Nanobody variants against archaeal ribosomal protein eL20

The target, large ribosomal subunit protein eL20 from Archaea: MSQVKRFRISGEIRKRGENLPFLKEFNAVKSDDAVENLYADLGSRHKARRFEIRVQKVEEVSMGGEQA

The starting nanobody: EVQLLESGGGEVQPGGSLRLSCAASGFTSSFALSSWYRQAPGKQREWVSTIIDSGSTYYAESVKGRFTISRDNAKNTLYLQMSSLRAEDTAVYYCAKTTRTESYADEEMFEYWGQGTLVTVKP

Predicted starting complex, target first:
């Protein structure tokens, strides 16, 4: 299986008692790869470490949210 | 144009319950995040709760276990069920929504805001 899929990941960044819910989408072959992309993205943009990130849901979705 | 209208506010005794509603109209695309915020007199507006279009819910620690966010897609209405109300819950409550598919529940990310509905919990 080598097809690229789109994954939507929701959860929250938790730092020092502060919660910041997020919704992010990544193209990846497997959901585990999408989650790794999430960690890299949030680490880069919010300086969030893996233990500060709670992944609540990972869903495979239609490309670009075309399913209405 | 998108319009959000909150309702359901009012006066209630400590320990009481209220359900707030936020009716959405004029939209052409679905909302990715829908949130409730509140602002007590003299205080900064604070985040209360968020529901994502997939159904996942998030709550501020101060309201966890007492408030429930939900929605009815058929009626295009967002709800906040508030229970075990306390004097510190007194505030104007706002709904906010964004269509951005990559977003955060941060005030600057919300494209649309309602005008607010007042909740007063009598001391």
């Amino acid at each position: 299986m080598s097809q690229v899929k789109r994954f939507r990941i929701s959860g929250e960044i938790r730092k020092r008692g502060e919660n910041l819910p997020f919704l992010k989408e990544f193209n990846a072959v497997k959901s585990d790869d999408a989650v790794e992309n999430l960690y890299a993205d949030l680490g880069s943009r919010h300086k969030a470490r893996r233990f500060e990130i709670r992944v609540q849901k990972v869903e495979e979705v239609s490309m670009g949210g075309e399913q209405a | 144009e998108v319009q959000l209208l909150e309702s359901g506010g009012g006066e209630v005794q400590p320990g009481g319950s209220l359900r707030l509603s936020c009716a959405a109209s004029g939209f052409t695309s679905s909302f990715a995040l829908s949130s409730w915020y509140r602002q007590a007199p003299g205080k900064q507006r604070e985040w209360v709760s968020t529901i994502i279009d997939s159904g996942s819910t998030y709550y501020a620690e101060s309201v966890k276990g007492r408030f429930t966010i939900s929605r009815d897609n058929a009626k295009n209405t967002l709800y906040l069920q508030m229970s075990s109300l306390r004097a510190e819950d007194t505030a104007v409550y706002y709904c906010a929504k964004t269509t951005r598919t990559e977003s955060y529940a941060d005030e600057e990310m919300f494209e649309y805001w309602g005008q607010g509905t007042l909740v007063t919990v009598k001391p």

The site lay mostly on the target's strands, around Leu20 to Glu25, with helical His46 nearby. The nanobody's CDR3 made backbone hydrogen bonds to target Pro21 and Leu23, while CDR2 reached target Arg8, Gly11, Glu12 and Gln56. All structures and outcomes here were computed predictions about the interface, not measurements. Numbering is sequential along each chain, and residues belong to the nanobody unless marked as the target's. Each design was compared with the incumbent, the best one so far.

1. The first design was Y58F/D106R. Tyr58 had rested against target Gly11, Glu12, Pro21 and Gln56, hydrogen-bonding to that glycine's backbone, while Asp106 had grazed target Leu20. Predicted affinity was higher, and this became the incumbent. Phe58 kept the packing without the bond, and Arg106 lay against target Leu20 and hydrogen-bonded to target His46. The hydroxyl seemed dispensable, though either substitution could have supplied the gain.

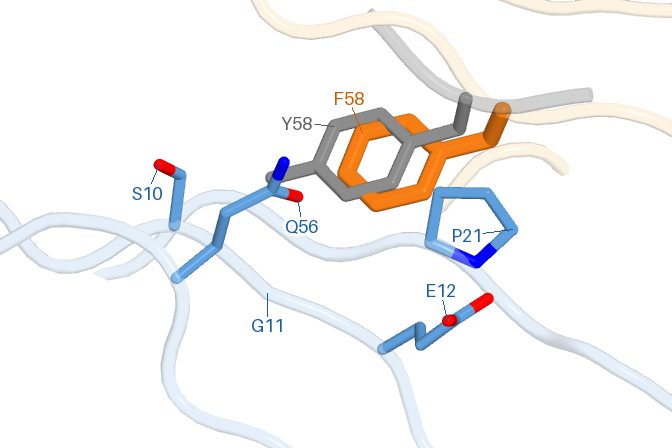
Y58F beside target Gly11, Glu12, Pro21 and Gln56, with the old side chain gray, the new one orange and target residues blue. Each close-up shows one of several predicted models, with close polar atoms joined by dashes; the text goes by what most predictions agree on, which may be fewer bonds.

2. F58K/Y104E replaced two rings. Phe58 had covered the patch around target Pro21; Tyr104 had contacted target Leu20, Phe22 and Leu42 and hydrogen-bonded to target Lys24 and His46. The design came out far behind in the prediction. It could not be placed reliably, perhaps because charged groups suited these partly nonpolar surfaces poorly.

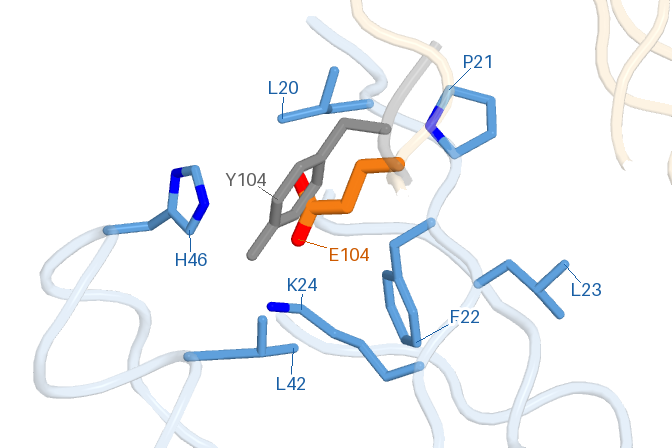
Y104E laid onto the incumbent's pose, near target Leu20, Phe22, Lys24 and His46.

3. Y104Q/R106T changed both CDR3 residues that had touched target Leu20 and bonded to target His46. Predicted affinity was lower. Gln104 still met target Leu20, Phe22 and His46, and Thr106 met target Leu20, but neither kept its hydrogen bonding. Giving up the bonds to that histidine from both positions may have been costly.

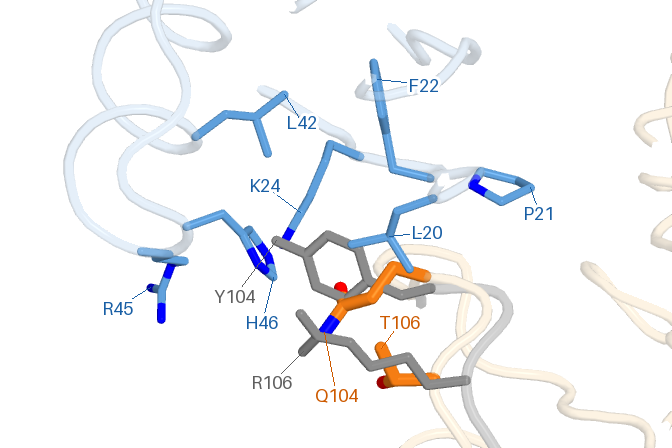
Y104Q/R106T with target Leu20, Phe22, Lys24 and His46.

4. S56K/Y104H altered Ser56, which had brushed target Ser10 and Gln56, and the tyrosine lying against target Phe22 and His46. The prediction put it far behind. No dependable complex emerged, so contacts could not show whether the added charge or the smaller ring was responsible.

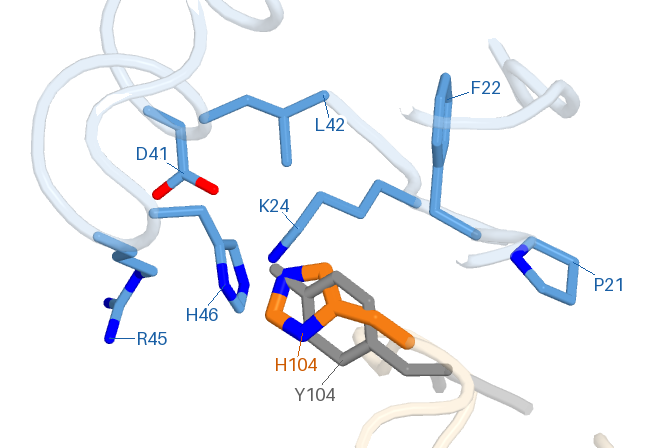
Y104H near target Phe22, Lys24, Leu42 and His46.

5. Next came D53E/A105V. Asp53 had formed a salt bridge with target Arg8, and Ala105 had sat against target Pro21, bonded backbone to backbone. This pair had lower predicted affinity. Val105 preserved the alanine's contacts, but Glu53 scarcely met the arginine. The lost bridge was a plausible cause, although the valine's bulk could also have contributed.

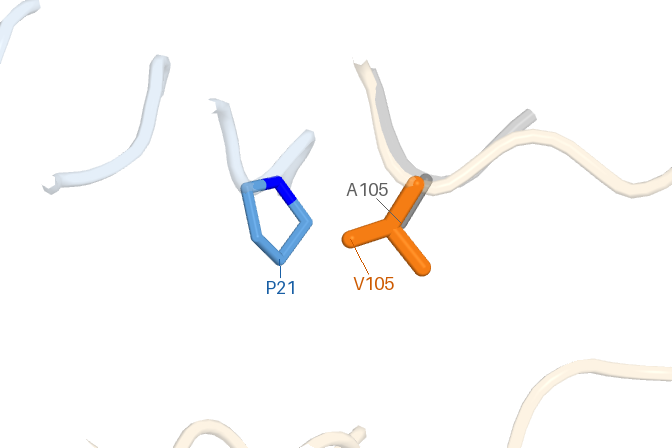
A105V beside target Pro21.

6. In S56T/S103G, the first serine had skimmed target Ser10 and Gln56, and the second had paired with the backbone of target Leu23. Predicted affinity was essentially unchanged, and the incumbent stayed. Thr56 leaned on target Gln56, while Gly103 kept the backbone bond, which needs no side chain.

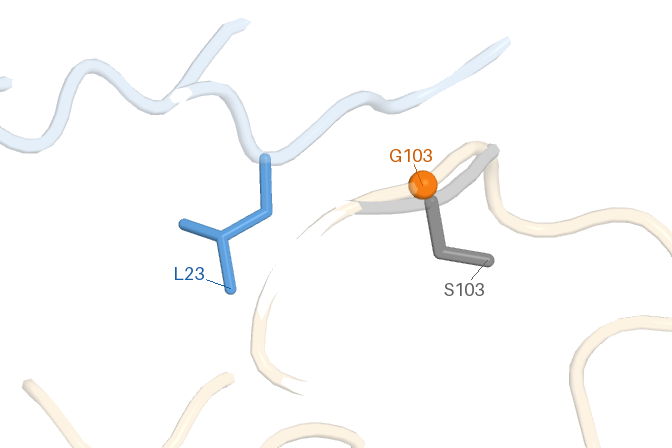
S103G beside target Leu23.

7. S103T/Y104N changed the serine bonded to target Leu23 and the tyrosine spanning target Leu20, Phe22, Lys24, Leu42 and His46. It came out ahead in the prediction, and both substitutions were carried forward. Thr103 retained the backbone bond, while Asn104 touched only target Leu20 and Phe22. The contacts did not explain the gain; threonine's preference for an extended backbone was one possibility.

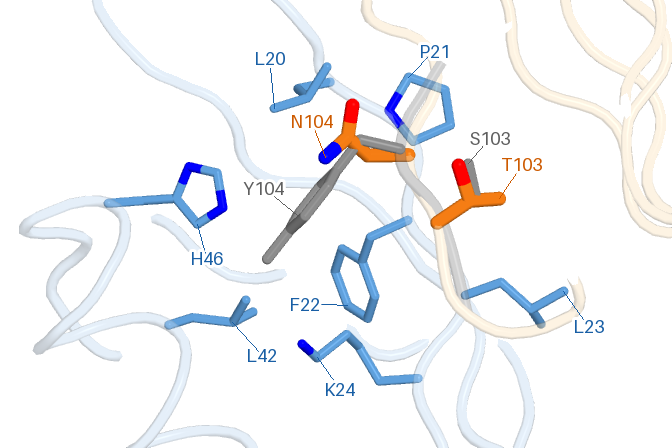
S103T/Y104N with target Leu20, Phe22, Leu23 and His46.

8. T101S/T103V replaced two threonines: Thr101, in glancing contact with target Leu23 and Glu25, and Thr103, bonded to that leucine's backbone. Predicted affinity was much lower. Both new residues kept the same contacts, leaving the drop unexplained. Valine resembles threonine in shape, so a branched side chain without a hydroxyl may have suited the loop poorly.

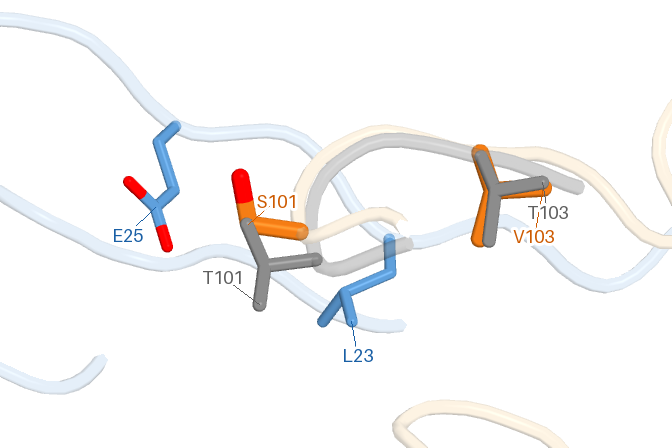
T101S/T103V beside target Leu23 and Glu25.

9. Before I52T/R106E, Ile52 had rested on target Leu23, and Arg106 had engaged target Leu20 and His46. The design finished about level in the prediction and was not adopted. Both new residues kept their leucine contacts; the histidine bond disappeared, while Ser54 gained a backbone hydrogen bond with target Lys57. These changes were perhaps minor, or offset each other.

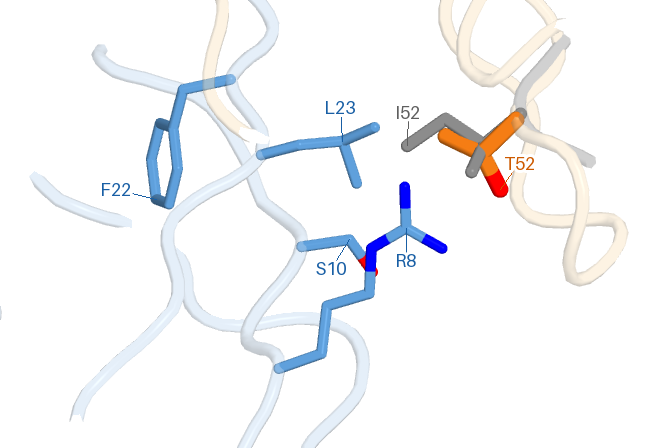
I52T near target Arg8, Ser10, Phe22 and Leu23.

10. N104E/R106Y exchanged the asparagine lying on target Leu20 and Phe22 and the arginine bonded to target His46. Predicted affinity fell sharply. Both new side chains touched that histidine. Glu104 formed a salt bridge with target Lys24 but also approached target Asp41, and Glu102 lost its bond to the backbone of target Glu25. Repulsion between the acids and a disturbed loop may have outweighed the new bridge.

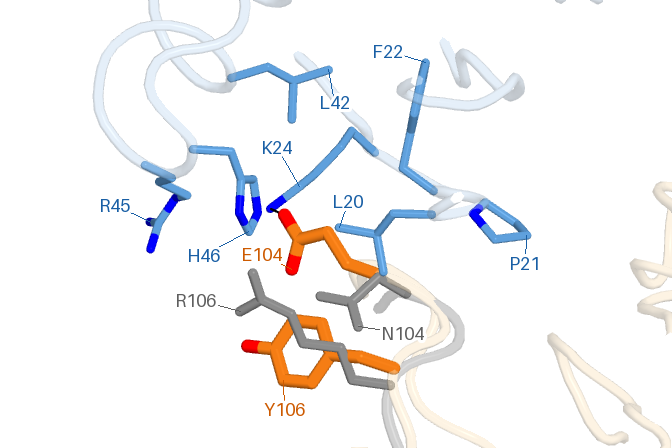
N104E/R106Y with target Leu20, Phe22, Lys24 and His46.

11. S54A/E102V followed. Ser54 had lightly touched target Arg8, Lys57 and Glu59. Glu102 had made a salt bridge with target Arg6 and bonded to the backbone of target Glu25, despite their like charges. The design trailed far behind in the prediction. Its placement was uncertain, but valine's side chain can make neither polar interaction, which suggested a cause.

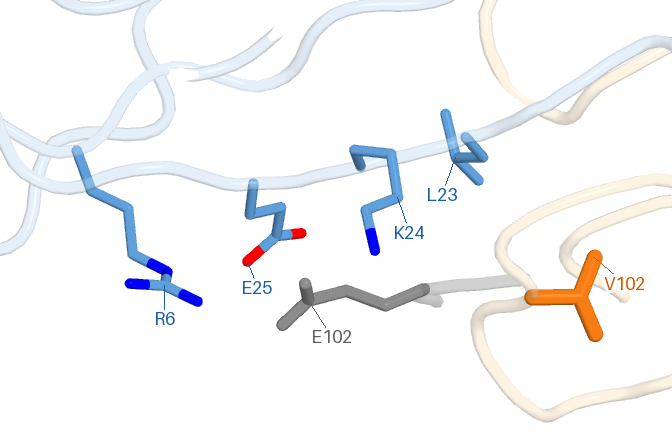
E102V laid onto the incumbent's pose, near target Arg6, Lys24 and Glu25.

12. T50W/E102N changed Thr50, which had touched target Pro21, and the glutamate paired with target Arg6. The result was lower predicted affinity. Asn102 kept the bond to target Glu25 but lost the bridge. Trp50 reached target Pro21 and Phe22, while Phe58 left target Glu12 and Pro21, and Trp47 left target Asn19. The large indole may have displaced its neighbours, at a cost that new contacts with target Ser10 and Lys57 did not repay.

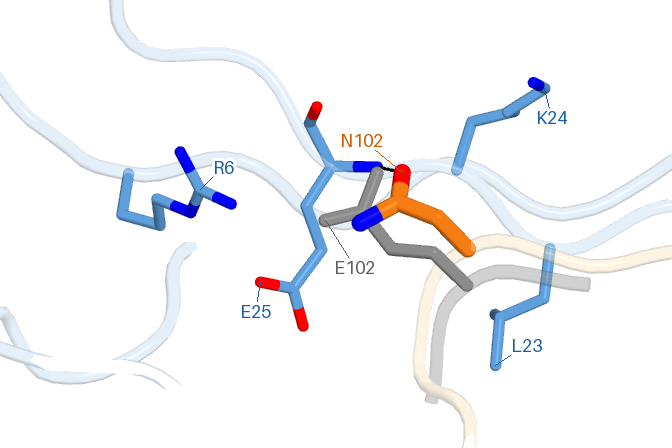
E102N near target Arg6, Lys24 and Glu25.

13. S54T/A105V added branching at Ser54, on the fringe of target Arg8, Lys57 and Glu59, and at Ala105, against target Pro21. Predicted affinity was far lower. There was no trustworthy arrangement to inspect, though crowding beside the backbone bond at 105 would also fit design 5.

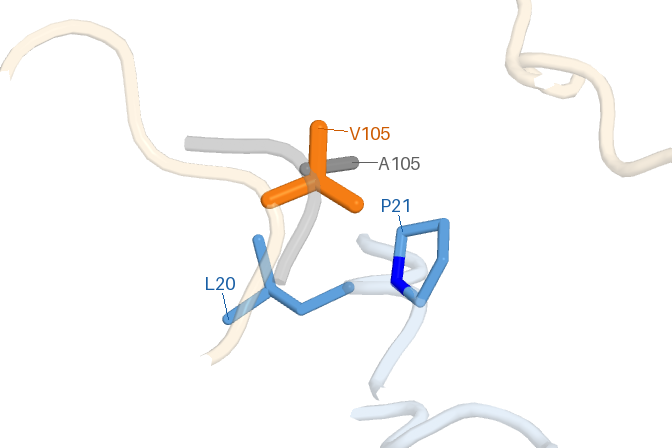
A105V beside target Leu20 and Pro21.

14. F58Y/E102M restored the hydroxyl to the ring over target Gly11 and Pro21 and replaced the acid bridging to target Arg6. This combination came out far behind in the prediction. Its binding geometry remained unresolved. Since the starting design had accommodated Tyr58, the missing charge at 102 seemed the likelier cause.

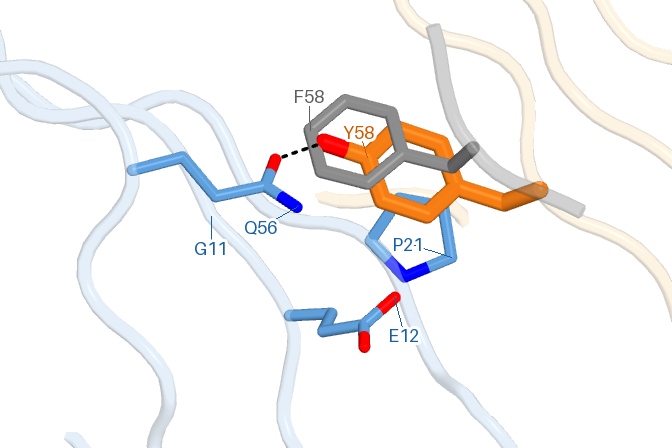
F58Y with target Gly11, Glu12, Pro21 and Gln56.

15. S54D/A105L replaced the serine near target Arg8, Lys57 and Glu59 and the alanine bonded to target Pro21. A large drop in predicted affinity followed. Without a reliable complex, the reasons were conjectural: leucine may have been too bulky, or position 54 may have tolerated change poorly.

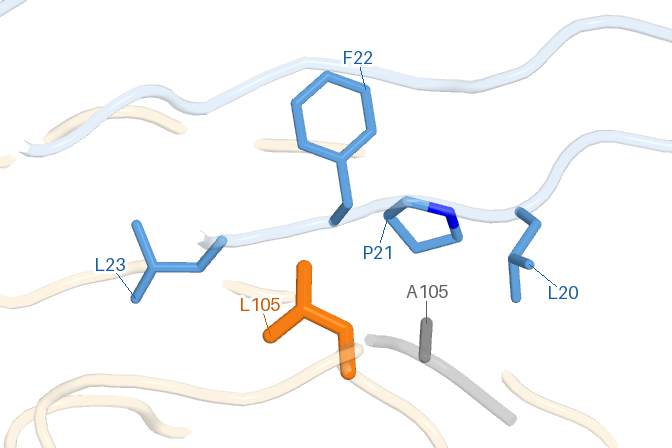
A105L beside target Leu20, Pro21, Phe22 and Leu23.

16. In T101S/R106E, the threonine had grazed target Leu23 and Glu25, and the arginine had contacted target Leu20 and His46. The prediction was roughly a tie, leaving the incumbent in place. Glu106 stayed on target Leu20 without the histidine bond, and Leu33 slipped off target Leu23. Charge reversal at 106 again seemed tolerable, and the tolerance of Ser101 pointed toward Val103 as the trouble in design 8.

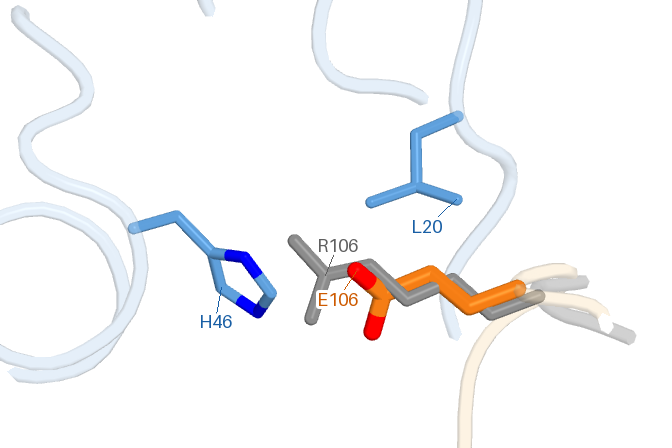
R106E beside target Leu20 and His46.

17. F58Y/A105V enlarged two residues that had both rested against target Pro21. It landed far behind in the prediction. No pose was firm enough to interpret. Every design with a larger residue at 105 had lost ground, suggesting limited room, although Tyr58 could have shared the blame here.

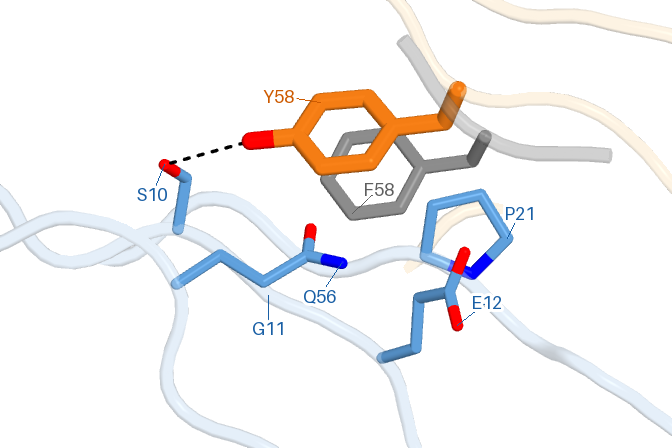
F58Y near target Ser10, Gly11, Glu12, Pro21 and Gln56.

18. L33M/S56I changed Leu33 in CDR1, which had touched target Leu23, and Ser56, which had only skirted target Ser10, Gln56 and Lys57. Predicted affinity was higher, making this the incumbent. Met33 extended across target Pro21, Phe22 and Leu23, and Ile56 settled against target Lys57. Flexible methionine can follow an uneven surface, and isoleucine can cover lysine's hydrocarbon stem, so either or both may have improved the packing.

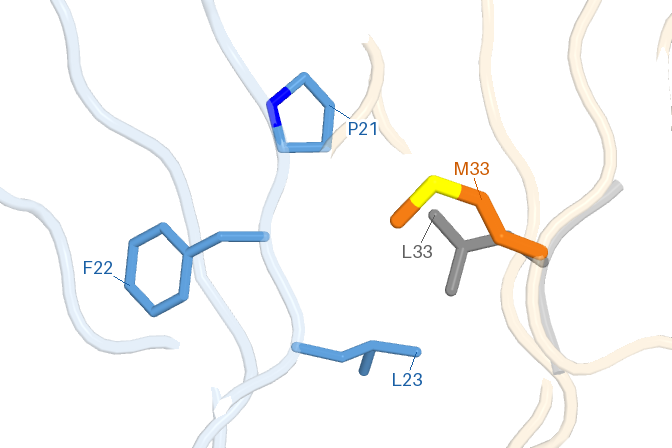
L33M beside target Pro21, Phe22 and Leu23.

19. I52P/T103S altered two residues that had both leaned on target Leu23. Predicted affinity was much lower. Pro52 kept that contact, whereas Ser103 retained only its backbone bond. Ser54 gained a hydrogen bond to target Ser10, but Met33 left target Pro21 and Glu102 lost its bond to target Glu25. Proline's rigidity or the missing threonine methyl may have shifted the loops.

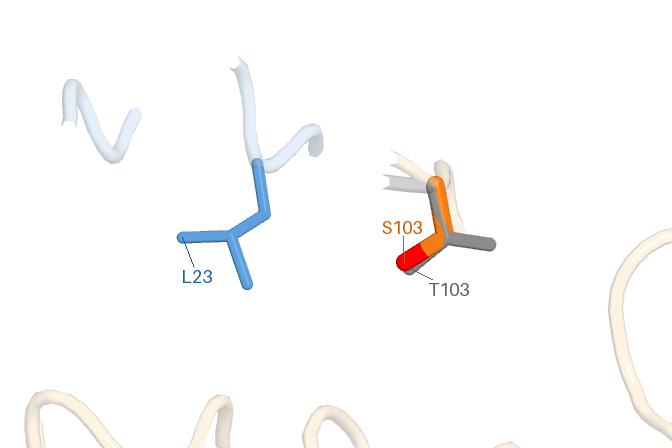
T103S beside target Leu23.

Design 18 was best overall, carrying L33M/S56I/Y58F/S103T/Y104N/D106R. Its interface was confidently modelled, and its predicted affinity was far higher than the start's.

Its sequence: EVQLLESGGGEVQPGGSLRLSCAASGFTSSFAMSSWYRQAPGKQREWVSTIIDSGITFYAESVKGRFTISRDNAKNTLYLQMSSLRAEDTAVYYCAKTTRTETNAREEMFEYWGQGTLVTVKP

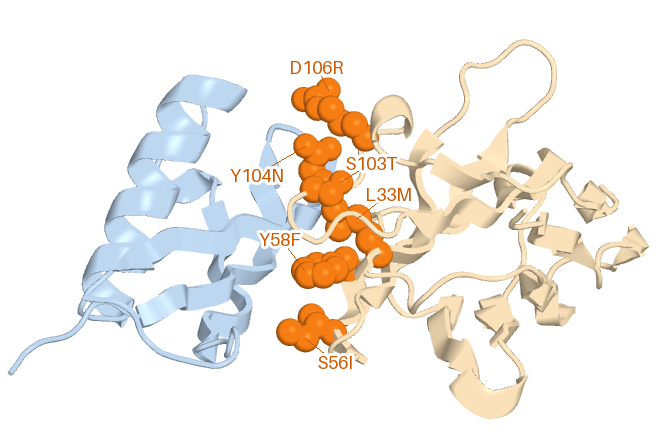
The final complex, with the target pale blue, the nanobody pale orange and side chains that differ from the start as orange spheres.

The predictions favored a binder that paired its CDR3 backbone with target Pro21 and Leu23, using threonine at 103 and a small alanine at 105. Around that pairing they favored nonpolar cover from Met33, Trp47, Ile52 and Phe58, with compact Thr50 among them and Ile56 against target Lys57. Acids met the target's arginines: Asp53 with target Arg8, Glu102 with target Arg6, and the unvaried Glu61 with target Arg14. Neutral asparagine sufficed at 104 alongside Thr103, while 106 accepted a long side chain of either charge against target Leu20.

Because substitutions came in pairs, these individual preferences remained inferences. The predictions disfavored designs that enlarged 105, removed the acid at 102, lengthened the acid at 53 or put glutamate at 104 near target Asp41. They also argued for caution with tryptophan at 50, proline at 52, valine at 103, lysine at 56 or 58, and replacements for Ser54.